Designing a minibinder against a lytic transglycosylase domain-containing protein from Leptospira

How does one small protein cover a greasy surface while satisfying the charges around it? That is the problem posed by this largely helical site on a lytic transglycosylase domain-containing protein from Leptospira, where isoleucines and leucines lie among arginines and glutamates.

Here is the target: MLRENRNRISKIIALCLSLGVFFLESYGKASSESDFGSQRTEMAKITQYISLVRPGLEREERETLSLSILSASRMLQFPKRSEFAGENEIDKVAFLLGVIQTESQFKRTAKSHKGALGYMQIMPATAKWLSKTKGIAYSDKNELFHATTNLKLGVLFLNDLMKETGSPKDALLAYNAGLGGWKKWGGLPSYPRSIANHYQTWKEFETTGSLSYDLALFEEE

And here is our starting minibinder, 89 residues long: DDDDDDDLIAKYEKLLNDDDDDDDDENSEPYIEEKLKEYIEALDFIKEKAGLTDEQYEQFKQAIEFFVQFILYAIVKRILRELLDIVMN

Structure prediction before any mutation:
Amino acid sequence: MLRENRNRISKIIALCLSLGVFFLESYGKASSESDFGSQRTEMAKITQYISLVRPGLEREERETLSLSILSASRMLQFPKRSEFAGENEIDKVAFLLGVIQTESQFKRTAKSHKGALGYMQIMPATAKWLSKTKGIAYSDKNELFHATTNLKLGVLFLNDLMKETGSPKDALLAYNAGLGGWKKWGGLPSYPRSIANHYQTWKEFETTGSLSYDLALFEEE
Amino acid sequence: DDDDDDDLIAKYEKLLNDDDDDDDDENSEPYIEEKLKEYIEALDFIKEKAGLTDEQYEQFKQAIEFFVQFILYAIVKRILRELLDIVMN
């Protein structure tokens, strides 16, 4: 069945390209060229971190998520002179990890009672808006359970909120409460605080190779 | 002939369905080189039996080389399992 096999091969190629193009897109936007070994090290640390904080995640999913995190984080755009979690130069990977961990605890199939979907808890209406305004392929809400689509849309939405609010903290407040909710009552302060806590947990892990693990996990056993 | 192909299919099914343990040295250059060699050998078999064009083969080879360099072995195995299934059907 040559026609059916050509279709299957083309779908597999499209999968490979979608993952690779997403990475290359983000890589080409970097101001300084990262060496290949440096990126491998960072990918490995992201994968290790996820395996510790969500040990039940299958390896293929963890790998896909890690690649998507590295790719999508490079697309983050913070306002000039931004601060977050005590840092003037915000670590894009740490920031994105904090958002994903707060929103879904790295659960691909997460779904809120209001219909937010996937790793970054994106509302289908938000995805549809971003697709139209940014020219991004998006046809079906089930695509929001895919790491590449979910993270790309989530980061683009955060970038819009960064522009609208003028700071990472306020962008996070608006991400959680909606732009209208943020304007009316300011949003939920515990939301950016959770993200800042996860940000610092990753930063400690990245430096030491351990979660606050030696202090917390052994004490609880 | 057919028996030899069945033996090779069984070999590659085992390779591609082994659990991806988080081995301590899976990030090491010798481990990466060995995995790359194993996966490219599987792709070579698939090219022959599924009739991949030279262009398709090169696209998959480049993708596999990329993913292996990032220790994304389970993604590579998924790609190769999908391709091997074409051989088996």

Every structure and every verdict on binding here comes from computation, and none from experiment. Each round applies its swaps to the best design so far.

1. We begin with D21E+Q69N+F70L. The binder's loop residue Asp21 grazes target Arg59. In helix 3, Gln69 touches target Phe36 and hydrogen-bonds to Arg40, while Phe70 covers target Phe23, Phe36, Gln39, Arg40 and Met43. The variant comes out ahead in the prediction, and we keep all three swaps. Glu21 still only grazes the target, Asn69 preserves the hydrogen bonds, and Leu70 covers less, while binder Leu72 now reaches target Met43. Smaller side chains may let this region settle better, though no swap can be credited alone.

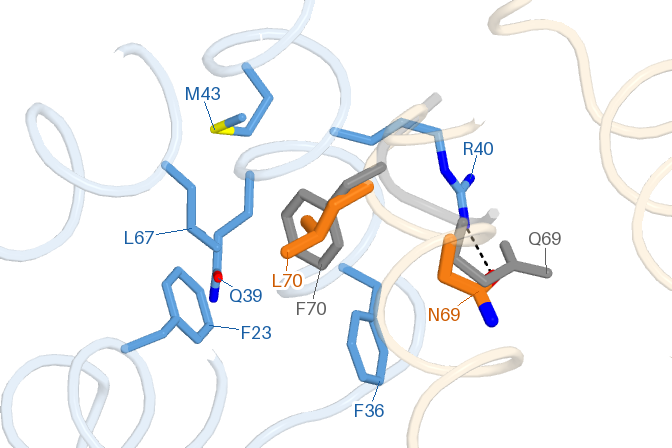
F70L and Q69N near target Phe36, Gln39, Arg40 and Met43, with old side chains gray, new ones orange and target residues blue. The close-ups each come from a single predicted structure, whose polar contacts are dashed; the text follows the consensus of the predictions, so the two can differ.

2. Next is Q56E+Q59F, in helix 3. Gln56 rests on target Ile9 and Ile13, and Gln59 just brushes that same Ile13. The pair is expected to enhance affinity and is carried forward. Glu56 forms a salt bridge with target Arg6 while staying against Ile9, and Phe59 spreads over target Ile13, Cys16 and Leu17. The charge pairing, the added hydrophobic cover, or both could be responsible.

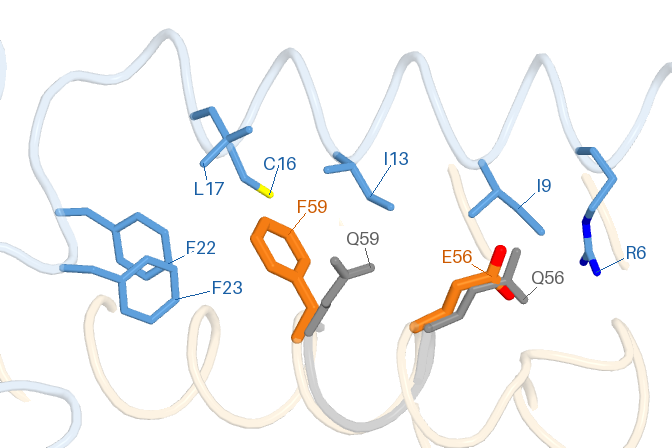
Q59F and Q56E beside target Arg6, Ile9, Ile13, Cys16 and Leu17.

3. Now take A50D+R78W. Ala50, in helix 2, scarcely reaches target Arg6. Arg78, in helix 4, lies on target Leu15 and pairs with Glu60. This comes out far behind, with no reliable predicted placement for the binder. Trading a salt bridge for a bulky ring is a plausible cause, but we have no contacts to check.

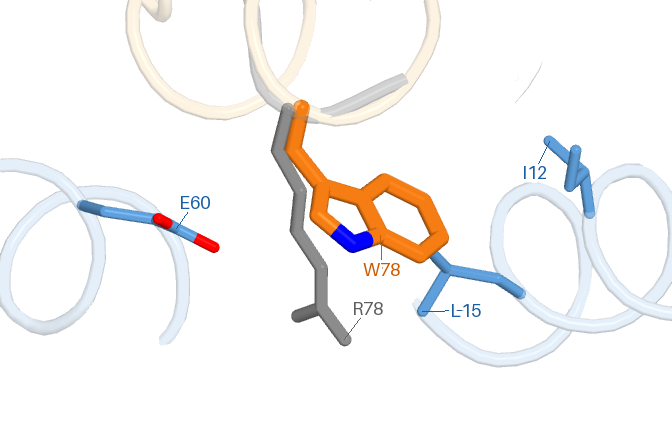
R78W, laid onto the earlier design's pose, with target Ile12, Leu15 and Glu60.

4. In L52H+E56R, loop residue Leu52 and helical Glu56 both start on target Ile9, with Glu56 also bridging to target Arg6. The swaps are expected to reduce affinity. His52 finds no lasting contact, and Arg56 keeps the packing but loses the bridge. A positive charge probably sits poorly beside the target's arginine.

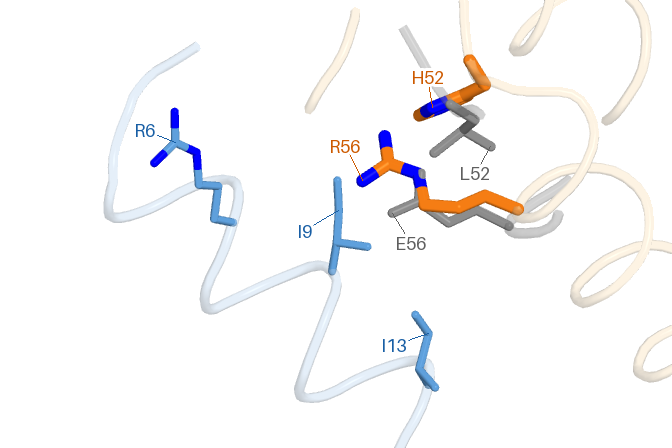
E56R and L52H near target Arg6, Ile9 and Ile13.

5. E26M+E56N changes two binder acids: loop residue Glu26, paired with target Arg59, and Glu56, paired with target Arg6. The prediction puts this behind. Met26 moves onto target Ala44 and Thr47, Asn56 hardly touches anything, and binder Asp22 also loses its salt bridges. The new contacts apparently do not repay those losses.

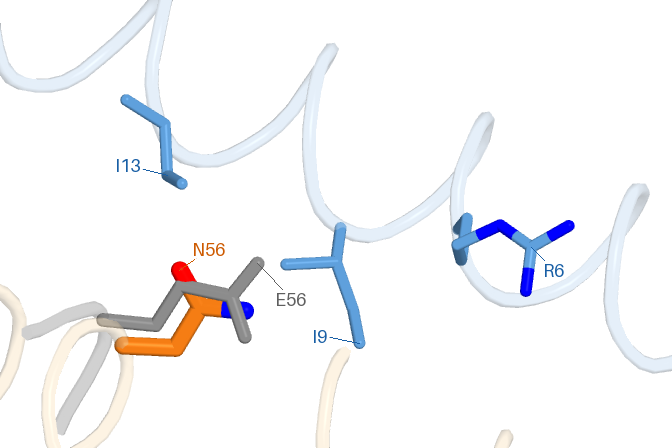
E56N with target Arg6, Ile9 and Ile13.

6. With Q62N+F66Y we move along helix 3, where Gln62 skims target Phe23 and Phe66 leans on target Tyr27. Predicted affinity is essentially unchanged, so the swaps are not kept. Asn62 has no stable partner, while Tyr66 holds target Tyr27 and adds Phe36. Either aromatic ring seems acceptable here.

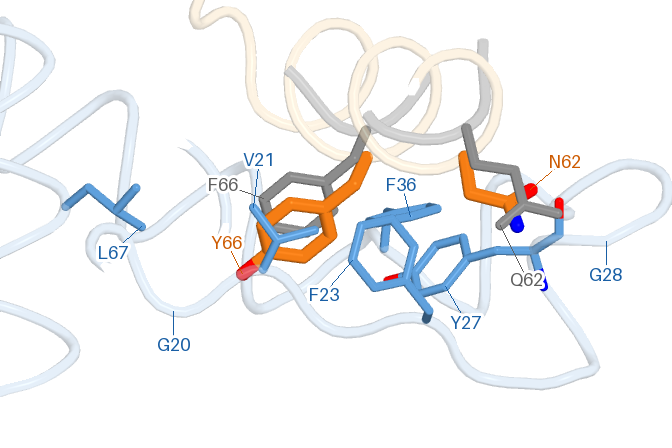
F66Y and Q62N near target Phe23, Tyr27 and Phe36.

7. Consider F60V+I71Q+L72R. Phe60, in helix 3, covers target Ile9, Ile12, Ile13 and Cys16. In the following loop, Ile71 contacts target Arg40 and Arg59, and Leu72 sits against target Met43, Glu63 and Leu67. A large reduction in affinity is expected, and no trustworthy pose emerges. Shrinking one hydrophobic side chain and making two others polar likely removes too much packing.

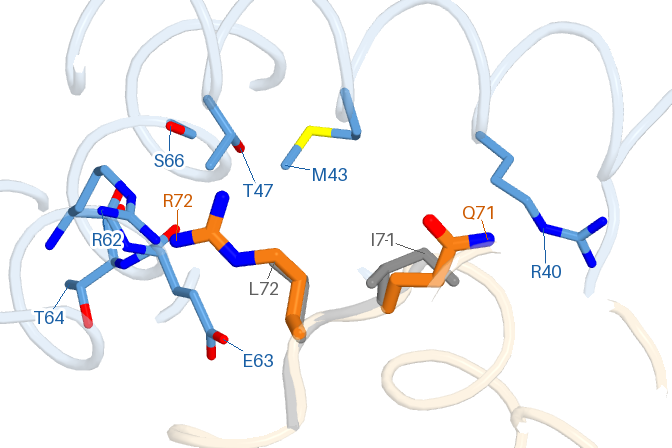
L72R and I71Q, overlaid on the earlier pose, with target Arg40, Met43 and Glu63.

8. This round brings D22I+I79L. Loop residue Asp22 bridges to target Arg59 and Arg62, and Ile79, in helix 4, touches target Cys16. The design falls behind in the prediction. Leu79 keeps that contact, but Ile22 cannot form salt bridges, which makes the missing acid the likelier cause.

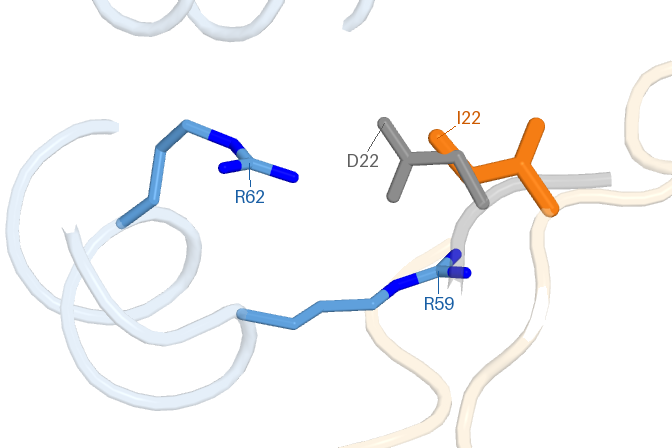
D22I beside target Arg59 and Arg62.

9. Y73T+D85F alters both ends of helix 4. The backbone of Tyr73 hydrogen-bonds to target Glu63, and Asp85 pairs with target Arg8. Modelled affinity drops. Thr73 keeps the backbone bond and adds a hydrogen bond to target Arg59, but Phe85 merely rests on target Arg8, and binder Asp22 loses its bridges. The lost charge pairs may outweigh the gain.

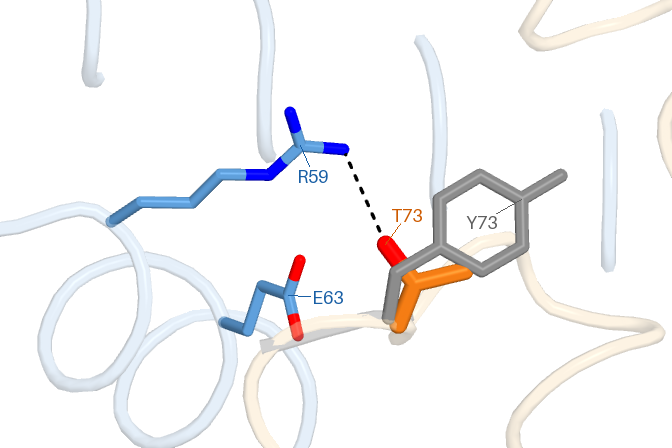
Y73T with target Arg59 and Glu63.

10. Then comes E56M+L83V. Glu56 engages target Arg6 and Ile9, while Leu83, in helix 4, meets target Ile12. This is expected to reduce affinity. Met56 retains the packing without the salt bridge, and Val83 has no consistent contact, perhaps because it is too short.

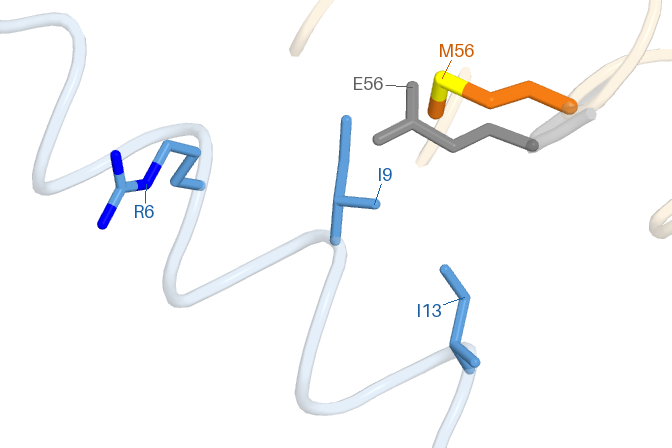
E56M near target Arg6, Ile9 and Ile13.

11. In F60L+L70H, Phe60 starts across target Ile9, Ile12, Ile13 and Cys16, and Leu70 against target Gln39, Arg40 and Met43. The prediction places the variant behind. Leu60 reaches only target Ile13, and His70 exchanges target Arg40 for Phe36. Together with round 7, this suggests that position 60 needs the breadth of a ring.

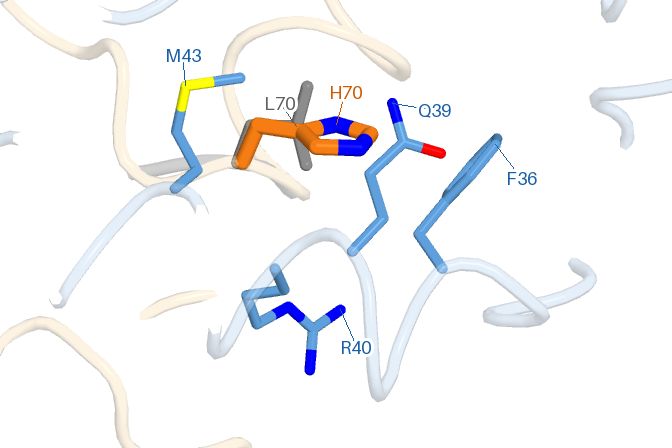
L70H among target Phe36, Gln39, Arg40 and Met43.

12. D22H+Y73E revisits Asp22, the partner of target Arg59 and Arg62, and Tyr73, whose backbone bonds to target Glu63. Lower affinity is predicted. Glu73 keeps that bond, but His22 disengages. Binder Glu21 picks up target Arg62, apparently without making up for Asp22.

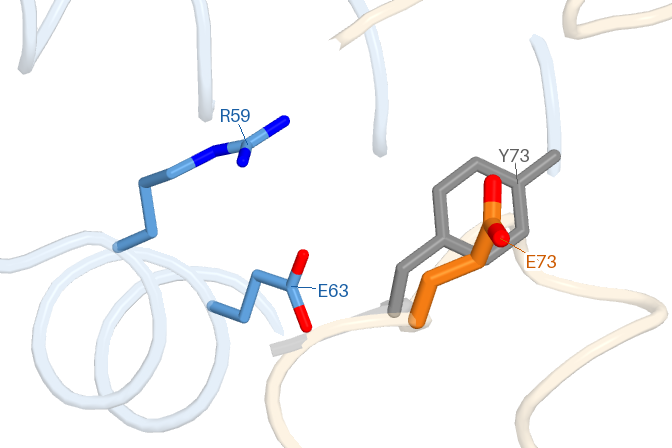
Y73E beside target Arg59 and Glu63.

13. What about L70Q+Y73Q? Leu70 lies against target Gln39, Arg40 and Met43, and Tyr73 has its backbone bond to target Glu63. This comes out far behind in the prediction. That bond survives, and Gln70 gains one to the backbone of target Arg40, but it leaves target Met43, and binder Asp22 loses its bridges. Both losses may contribute.

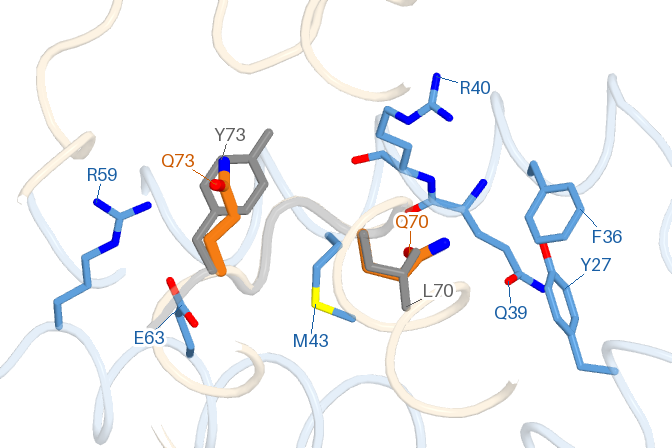
L70Q and Y73Q with target Gln39, Arg40, Met43 and Glu63.

14. We turn to N27D+Y73M+A74K. Loop residue Asn27 grazes target Ala44. Tyr73 and Ala74 offer backbone bonds to target Glu63, with Ala74 tucked against target Arg59 and Glu60. The swaps are expected to reduce affinity sharply. Asp27 and Met73 hold no steady contacts, Lys74 touches only target Glu60, and both backbone bonds vanish. Lysine may be too large for this spot.

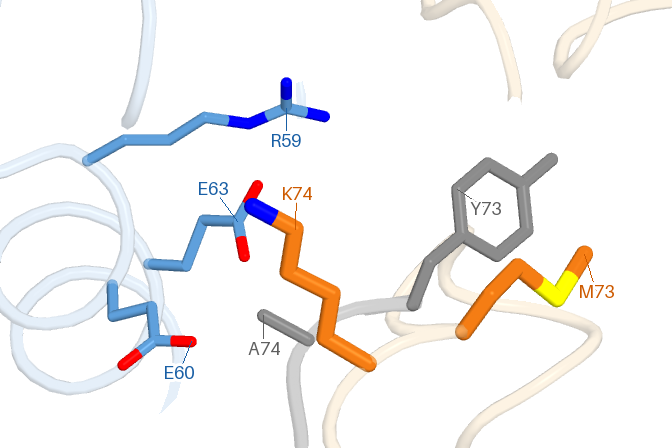
A74K and Y73M near target Arg59, Glu60 and Glu63.

15. E26Q+E82I replaces Glu26, which pairs with target Arg59, and Glu82, which lies on target Ile12 from helix 4. The result trails in the prediction. Ile82 keeps the packing, while Gln26 offers a hydrogen bond in place of the salt bridge. Binder Asp20 and Glu21 take over Asp22's bridges, a rearrangement that may be less favorable.

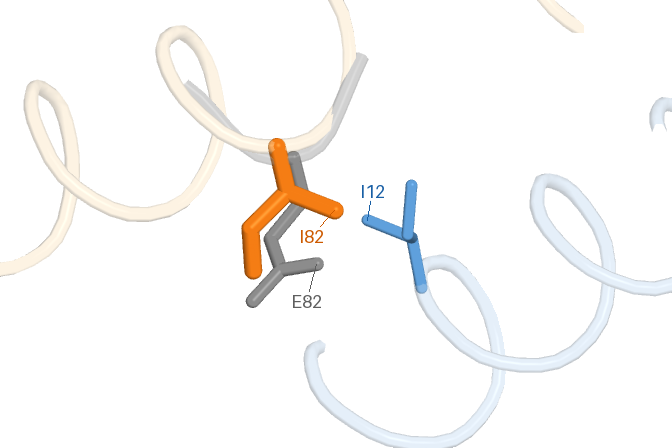
E82I against target Ile12.

16. Next we have F59M+N69E. Phe59 covers target Ile13, Cys16 and Leu17, while Asn69 touches target Phe36 and hydrogen-bonds to Arg40. Computed affinity declines. Glu69 gains a salt bridge with target Arg40, but Met59 holds only target Ile13, and binder Leu70 leaves target Met43. The lost packing probably outweighs the new charge pair.

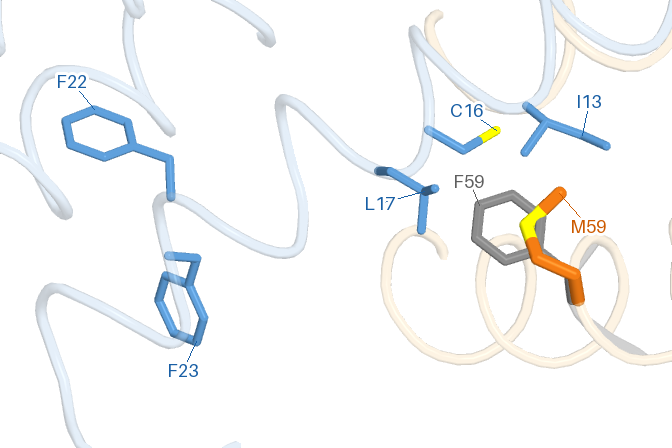
F59M beside target Ile13, Cys16 and Leu17.

17. In N69L+A74N+D85E, Asn69 starts bonded to target Arg40, Ala74 against target Arg59, Glu60 and Glu63, and Asp85 paired with target Arg8. The prediction puts this far behind and cannot place the binder with confidence. Lost hydrogen bonding at 69 or crowding at 74 is possible, but no contacts confirm either.

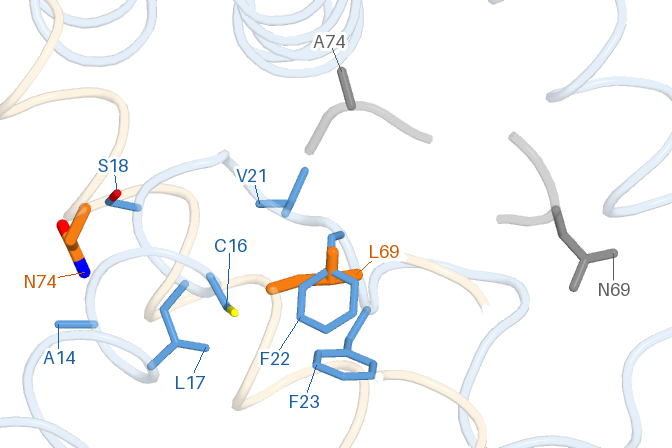
N69L and A74N, superimposed on the earlier pose, with target Cys16, Leu17, Phe22 and Phe23.

18. Now take I32W+E56L. Ile32, in helix 2, rests on target Arg40, and Glu56 engages target Arg6 and Ile9. Affinity is expected to fall steeply. Trp32 keeps its contact, but Leu56 only brushes the target, binder Leu52 leaves target Ile9, and binder Asp22 releases target Arg62. The missing acid, the added bulk, or both may unsettle the interface.

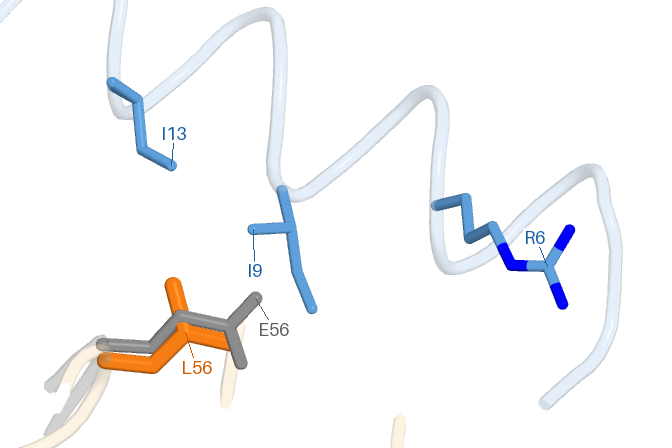
E56L with target Arg6, Ile9 and Ile13.

The best design overall comes from round 2. It carries D21E+Q56E+Q59F+Q69N+F70L and comes out ahead of the start, with a confidently predicted interface.

Its sequence is: DDDDDDDLIAKYEKLLNDDDEDDDDENSEPYIEEKLKEYIEALDFIKEKAGLTDEEYEFFKQAIEFFVNLILYAIVKRILRELLDIVMN

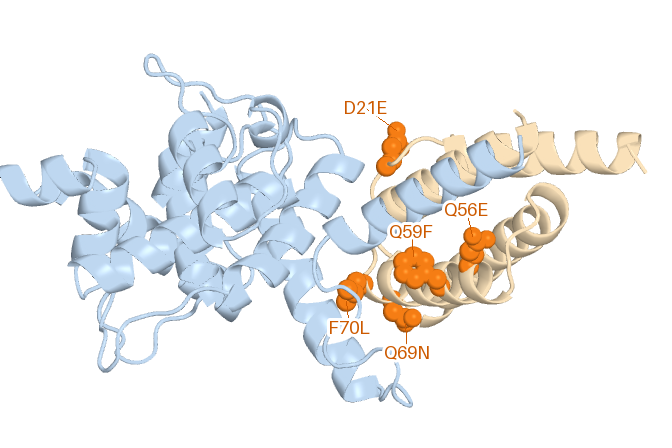
The final complex, with the target pale blue, the binder pale orange and side chains that differ from the start as orange spheres.

So what does this target want? Because swaps always came in groups, each preference is an inference. The predictions favor broad aromatic rings at binder positions 59 and 60, covering the target helix from Ile9 to Leu17, with leucines at 52 and 83 alongside. They favor aliphatic side chains at binder positions 70 to 72, around target Arg40 and Met43, with a hydrogen-bonding asparagine at 69. Around that core, they favor acids facing the target's arginines: binder Glu56 for Arg6, Asp85 for Arg8, Glu26 for Arg59, and Asp22 for Arg59 and Arg62. Binder Arg78 likewise answers target Glu60.

Where the binder's backbone meets target Glu63, the predictions favor a small alanine at 74 and tyrosine at 73, although the contacts do not explain the tyrosine. They argue against shrinking the rings at 59 and 60, making the hydrophobic core polar, crowding position 74, or trading the salt bridges for more grease.